The target is a restriction endonuclease domain-containing protein from unclassified Gemmatimonadota, possibly just one domain of it.

Target sequence: MSYVLKLRDVIVGRSDLAQRDADRRTAHGAFRPGLGWELVEPIFALLPVGDVDASDEQRSRYRRARDTLALVLYAPNGALVETSRIDITPDAASSTGLTLDVGIVDETFWRR

Starting nanobody, numbered sequentially along the chain: EVQLVESGGGLVQAGGSLRLSCVASGINVEESFMAWYRQPPGNERDWVATIFLDIPSYADSVKGRFTVSRDNAKNTLYLQMNSLEPEDTATYYCWDVFNLIWGQGTLVTVSS

Predicted complex (target, then binder):
Amino acid sequence: MSYVLKLRDVIVGRSDLAQRDADRRTAHGAFRPGLGWELVEPIFALLPVGDVDASDEQRSRYRRARDTLALVLYAPNGALVETSRIDITPDAASSTGLTLDVGIVDETFWRR
Amino acid sequence: EVQLVESGGGLVQAGGSLRLSCVASGINVEESFMAWYRQPPGNERDWVATIFLDIPSYADSVKGRFTVSRDNAKNTLYLQMNSLEPEDTATYYCWDVFNLIWGQGTLVTVSS
Repeated sequence: MSYVLKLRDVIVGRSDLAQRDADRRTAHGAFRPGLGWELVEPIFALLPVGDVDASDEQRSRYRRARDTLALVLYAPNGALVETSRIDITPDAASSTGLTLDVGIVDETFWRR
Repeated sequence: EVQLVESGGGLVQAGGSLRLSCVASGINVEESFMAWYRQPPGNERDWVATIFLDIPSYADSVKGRFTVSRDNAKNTLYLQMNSLEPEDTATYYCWDVFNLIWGQGTLVTVSS
């Protein structure tokens, strides 16, 4: 069962979001890039891995760019899942080398 | 209402240069997610370059040879193509990713 992340009609990638934390209202899982990943990868690279010294300006630039993309998450049944945050980051422990990390405000997602 | 019109294609010798233009109406290219794609004869459309919030990105096959840019005052997207090779022969399209609007394309032919 795959959740689908889209930029408008373009599939950016998929994840099972198998790791879930209802108390923090977050979920994450291995991210499998789709054909649209090339379009958005530079945005998620604005805060590179290990950049603990990122300035307030760099963080603001990243958040503005990320939020302007207006990525949308879809459940396996095609229903929209309301999110508060979408991050895609390198992760050597992930089977794909990438992790999709989302904040989920959608109550249907949490109600089973 | 949204319209994208490409121009600047033509016949050029290998090693030559061309600059393609994509004039937009009904949108503001400064605020859009703009891309260049190309379709070689008898093949699928391939991604060439993207520009979003002044962040350019390029396919490996064109990196170092092509430059995407825009002139916000003219509401125009550009693709500067240098060191052209016969394999660059294609119809080039600009694409507004947010609105899912394609231009009609401009043909580039690179002769040996």

Every structure and outcome here reflects a computer prediction of the interface, and none comes from an experiment.

Trial 1. With the starting nanobody as the template, what do the CDR2 changes F52G and I55L do?

Result: They are expected to hurt badly, and the variant cannot be placed reliably on the target. In the template, F52 rests against target helix residues I43, A65, T68 and L69, while I55 meets the target's L46 and R61. Glycine probably leaves a hydrophobic patch uncovered, though I55L may contribute too.

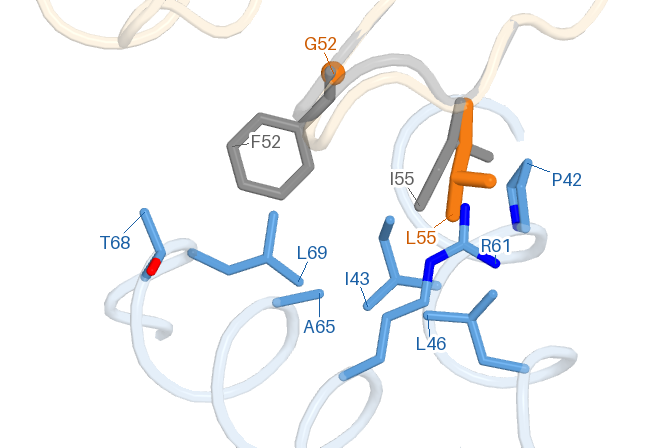
F52G and I55L overlaid on the template's pose near target I43, L46, R61 and L69, with old side chains gray, new ones orange and target residues blue. The close-ups each come from a single predicted structure, whose polar contacts are dashed; the description keeps to bonds found in a majority of the models.

Trial 2. What about N28L in CDR1 with P56A in CDR2?

Result: The pair is expected to help, and this variant becomes the template. Neither position touches the target consistently, before or after. Nearby, however, the binder's D54 gains a salt bridge to target R61, and its I55 reaches target I43. Removing proline may let CDR2 settle differently, but neither change is tested alone.

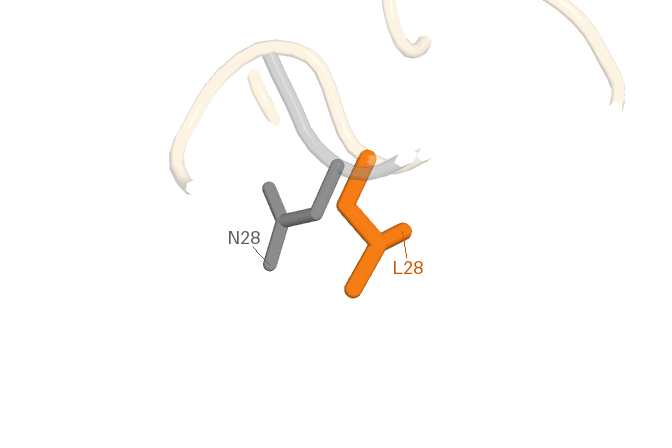
N28L, with no target residue close enough to draw.

Trial 3. How does the new template respond to D54W in CDR2 and L100K in CDR3?

Result: Expect these to hurt severely. W54 lies against target R61, R64 and A65 but cannot form the salt bridge. L100 touched the target loop at R8 and D9, whereas K100 keeps only D9. The binder's F98 also loses its backbone hydrogen bond to target R8. The new packing apparently cannot make up for these losses.

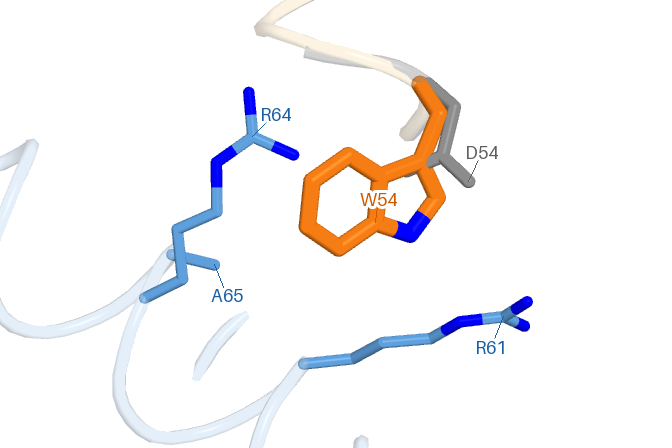
D54W beside target R61, R64 and A65.

Trial 4. What if D54G is paired with V97F in CDR3?

Result: This is expected to hurt greatly, leaving no dependable pose. Glycine removes the charge that paired with target R61, and phenylalanine may be too bulky where V97 sat against target L7. Either could be responsible.

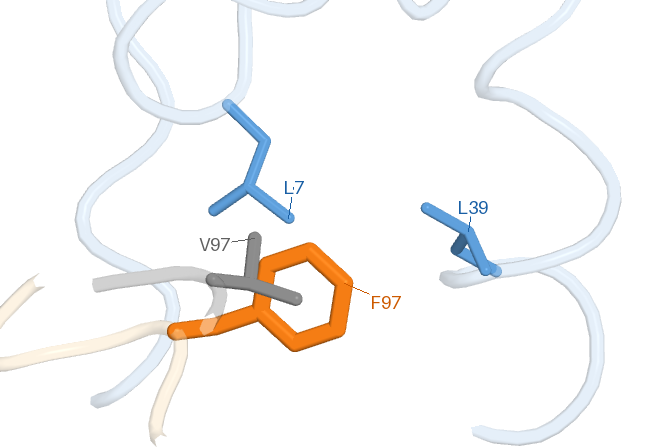
V97F near target L7 and L39.

Trial 5. How do I55F and F98S fare?

Result: They are expected to hurt a great deal, and the binder's placement becomes uncertain. I55 fitted against target I43 and L46, where a rigid ring may fit less well. F98 covered target L7 and R8, a surface that small, polar serine is unlikely to bury.

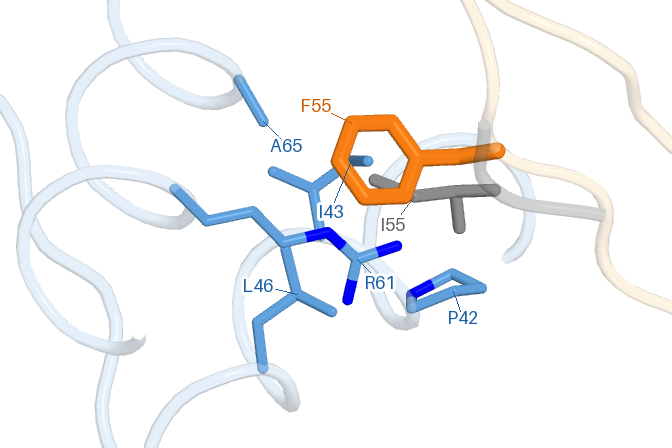
I55F among target P42, I43, L46, R61 and A65.

Trial 6. What follows from L53I and S57R, both in CDR2?

Result: The pair is expected to hurt sharply, with no trustworthy complex emerging. L53 touched target A65, and little S57 sat against target P42. Isoleucine branches closer to the backbone and arginine is long and charged, so either might disturb a close fit.

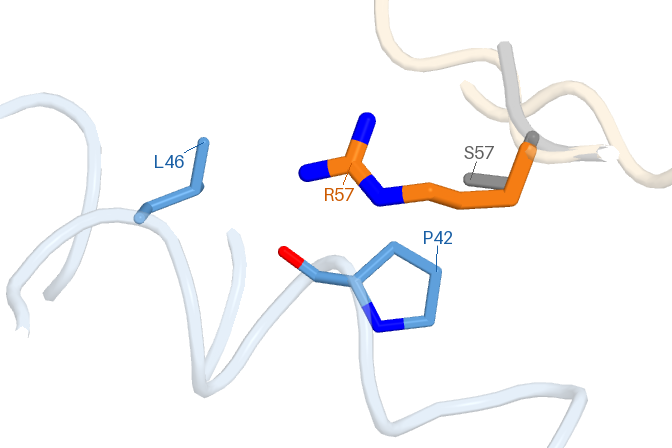
S57R overlaid on the template's pose near target P42 and L46.

Trial 7. What happens with L53F and F98R?

Result: These are expected to hurt heavily, and no convincing pose is found. A ring at binder position 53 may crowd target A65. Arginine at 98 would replace hydrophobic contact with a positive charge beside target R8, another plausible cause.

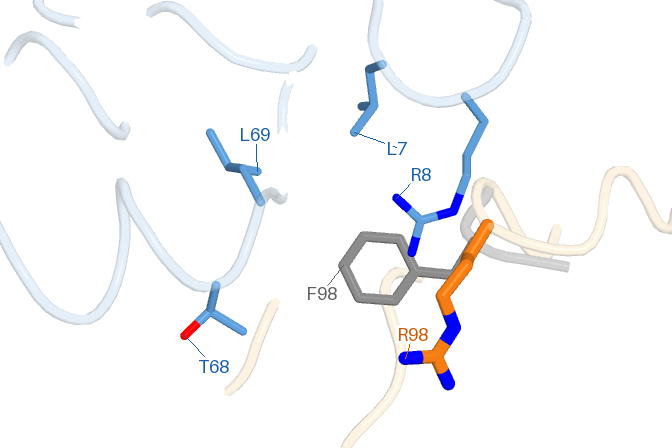
F98R overlaid on the template's pose near target L7, R8, T68 and L69.

Trial 8. What is the effect of T50V and F52L in CDR2?

Result: Together they are expected to hurt. V50 presses against target L39, which threonine only grazed. L52 keeps target I43, T68 and L69 but loses A65. With one contact strengthened and another lost, the structure does not say which change costs more.

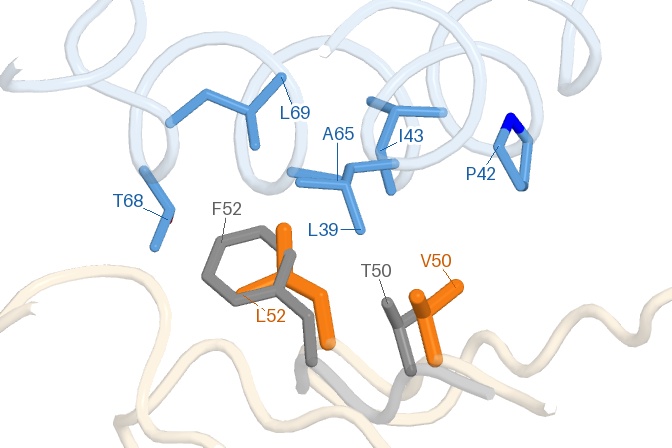
F52L and T50V near target L39, I43, A65, T68 and L69.

Trial 9. How do F52Y and L100H compare with the template?

Result: They are expected to hurt considerably. Y52 adds hydrogen bonds to the target backbone at A65 and L69, although it no longer packs against A65. H100 merely brushes target D9, where leucine lay against both R8 and D9. Extra hydrogen bonds evidently do not guarantee a better design.

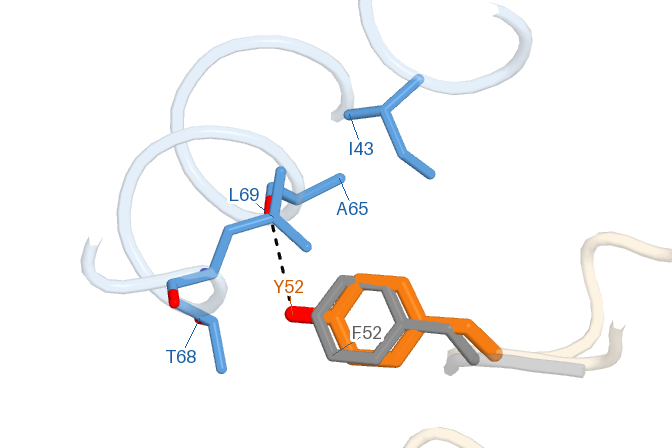
F52Y beside target I43, A65, T68 and L69.

Trial 10. What if T50V comes with D54L?

Result: This combination is expected to hurt badly. V50 only skims target L39 and P42. L54 makes no lasting contact, so the salt bridge to target R61 disappears, and the binder's I55 lets go of target I43. All three replacements for D54 have accompanied large setbacks, suggesting that its charge matters, though each came with another change.

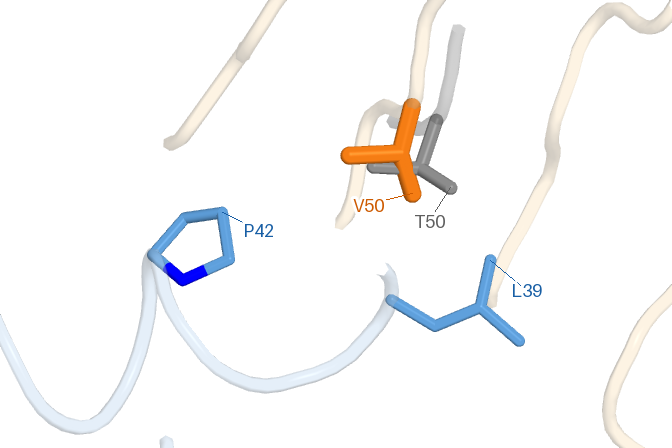
T50V near target L39 and P42.

Trial 11. What do the conservative changes I55V and F98Y do?

Result: They are expected to hurt. V55 retains target I43 and L46 and adds P42. Y98 still covers target L7 and R8, but hydrogen bonds to the backbone of target T68 and L69 replace the backbone bond to R8. That exchange may be unfavorable, though the contacts give no clear explanation.

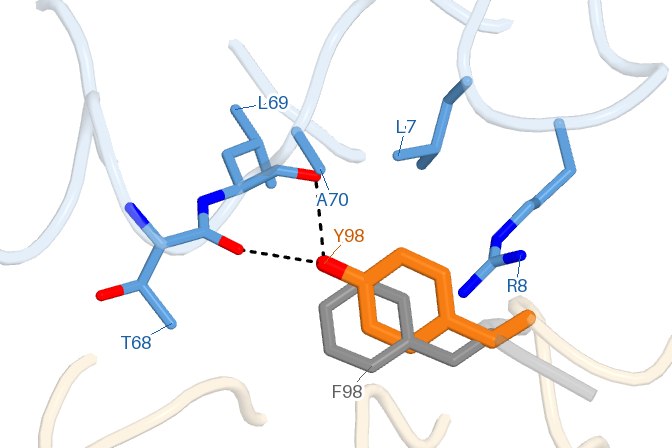
F98Y near target L7, R8, T68, L69 and A70.

Trial 12. What about F33S in CDR1 with F98L?

Result: Expect them to hurt greatly, with no reliable binding arrangement. F33 spanned three target leucines, L7, L39 and L69, and F98 also rested on L7. Removing both rings probably strips much of the cover from this hydrophobic cluster.

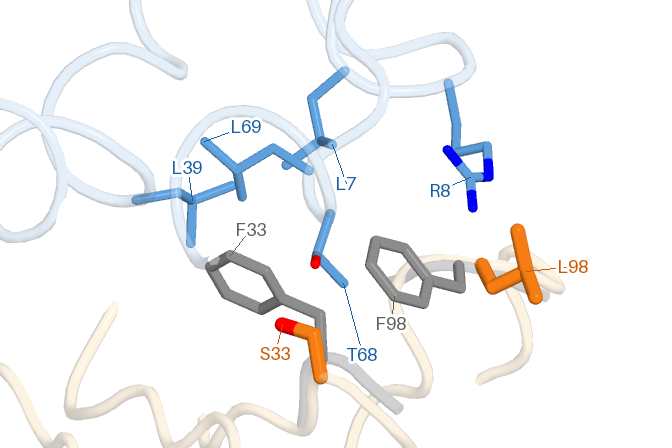
F98L and F33S overlaid on the template's pose near target L7, R8, L39 and L69.

Trial 13. How does F52Y fare alongside L100V?

Result: The pair is expected to hurt, though less than in trial 9. Y52 keeps all of phenylalanine's partners and again bonds to the target backbone. V100 holds target R8 but not D9, while the binder's I55 and S57 lose target I43 and P42, respectively. Only position 100 differs from trial 9, so valine appears to suit it better than histidine in this setting.

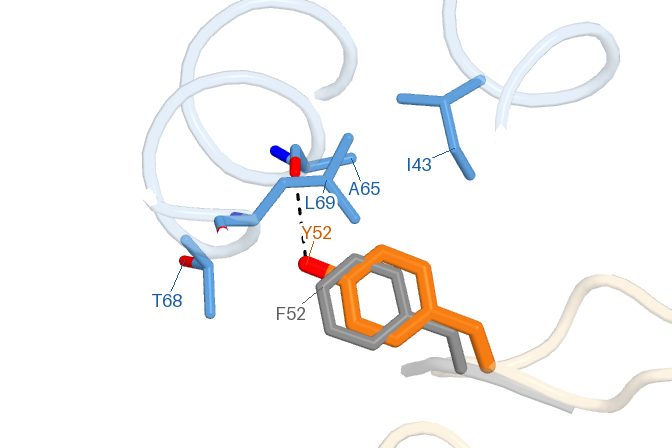
F52Y with target I43, A65, T68 and L69.

Trial 14. What if F52L is combined with Y58E, also in CDR2?

Result: This is expected to help, and the variant becomes the template. L52 keeps target I43 and L69 but gives up A65 and T68, and the binder's F98 now reaches T68. Position 58 has no stable target contact either way. Since F52L also appeared in the setback of trial 8, its partner change matters, and leucine alone cannot take the credit.

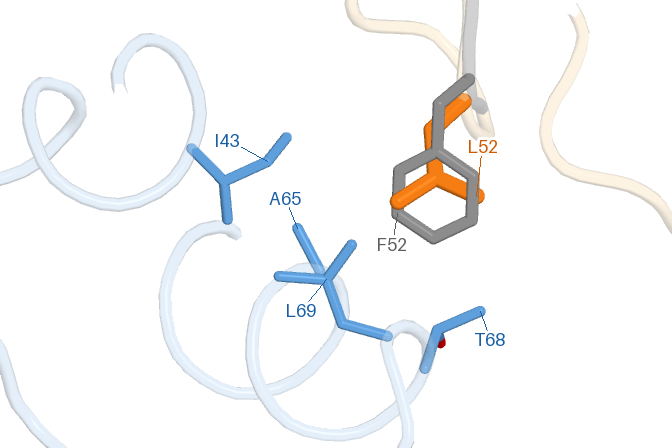
F52L beside target I43, A65, T68 and L69.

Trial 15. What do V29L in CDR1 and N99H in CDR3 do to this template?

Result: They are expected to make little difference, so the template stays. Neither position engages the target consistently with either side chain, which probably explains the tolerance.

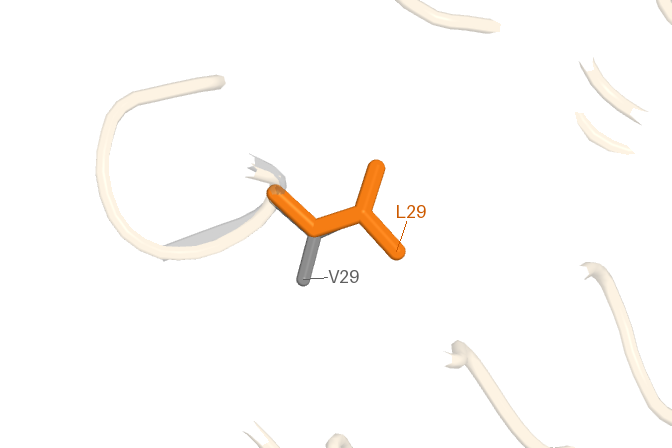
V29L, with no target residue within drawing range.

Trial 16. What comes of L52P and L53W?

Result: They are expected to hurt severely. P52 keeps only target I43, while W53 trades leucine's contacts with target R64 and A65 for I43, A65, T68 and L69. The binder's F98 loses T68 and L69, and its I55 loses I43. Tryptophan may be displacing its neighbors, or proline may distort the loop.

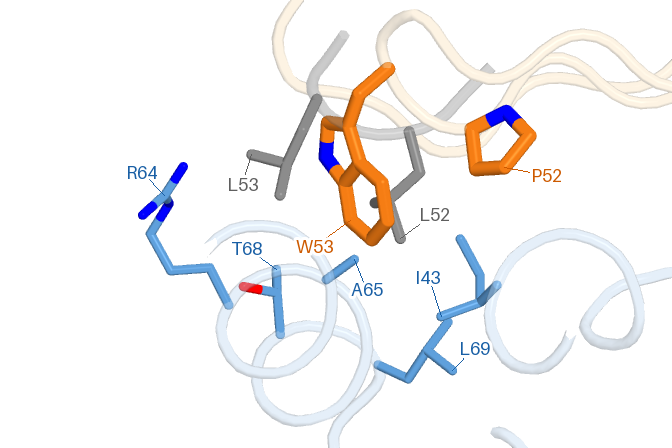
L53W and L52P near target I43, R64, A65, T68 and L69.

Trial 17. How do S57A and L100W fare?

Result: The pair is expected to hurt a great deal. A57 still touches target P42, but W100 abandons target R8 and D9 for V10, which the binder's W95 then loses. F98 loses its backbone bond to target R8 and its contact with T68. A new hydrogen bond from framework Y37 to target E38 seemingly cannot offset this disruption of CDR3.

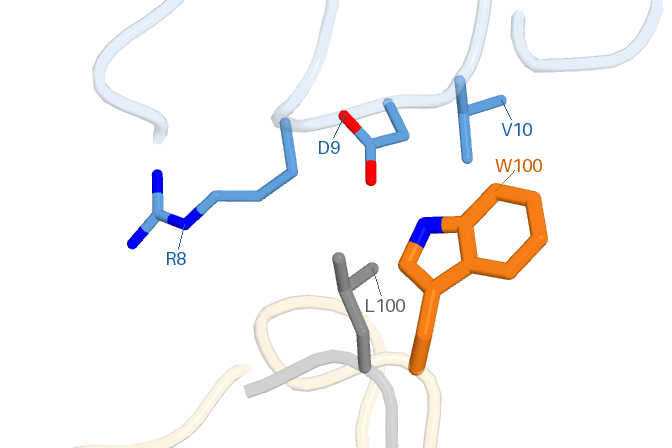
L100W near target R8, D9 and V10.

Trial 18. What happens with F33D and L52N?

Result: They are expected to hurt heavily, and the pose becomes unreliable. F33 covered target L7, L39 and L69, and L52 covered target I43 and L69. Burying charged or polar groups against these oily residues would probably cost favorable contacts with water and offer little in return.

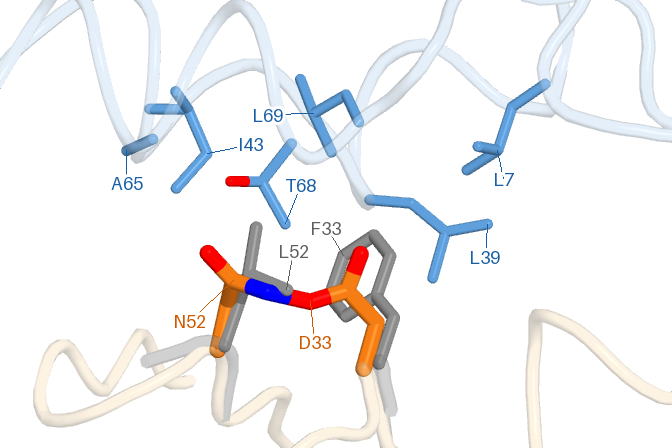
L52N and F33D overlaid on the template's pose near target L7, L39, I43 and L69.

The best design is the variant from trial 14, carrying N28L, F52L, P56A and Y58E. It is predicted to be far better than the starting nanobody, with a confidently modelled interface.

Final sequence: EVQLVESGGGLVQAGGSLRLSCVASGILVEESFMAWYRQPPGNERDWVATILLDIASEADSVKGRFTVSRDNAKNTLYLQMNSLEPEDTATYYCWDVFNLIWGQGTLVTVSS

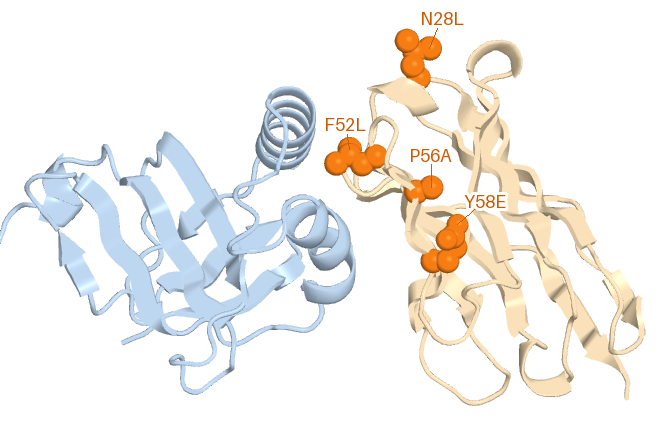
The final complex, with the target pale blue, the binder pale orange and side chains that differ from the start as orange spheres.

The predictions favor hydrophobic cover for the target's L7, L39, I43, L46 and L69. On the binder, that means phenylalanine at 33 and 98, leucine or phenylalanine at 52, and aliphatic L53, I55 and V97. Binder Y37, W47 and W95 extend the interface across target L39, E38 and V10, and small S57 fits against target P42.

They also favor two polar anchors, the salt bridge from binder D54 to target R61 and the backbone hydrogen bond from binder F98 to target R8, with binder L100 lying along target R8 and D9. Because changes came in pairs, these preferences are inferences. The predictions argue against tiny or charged residues on the hydrophobic patch, extra bulk at binder positions 53, 55, 97 and 100, and giving up either anchor for new contacts.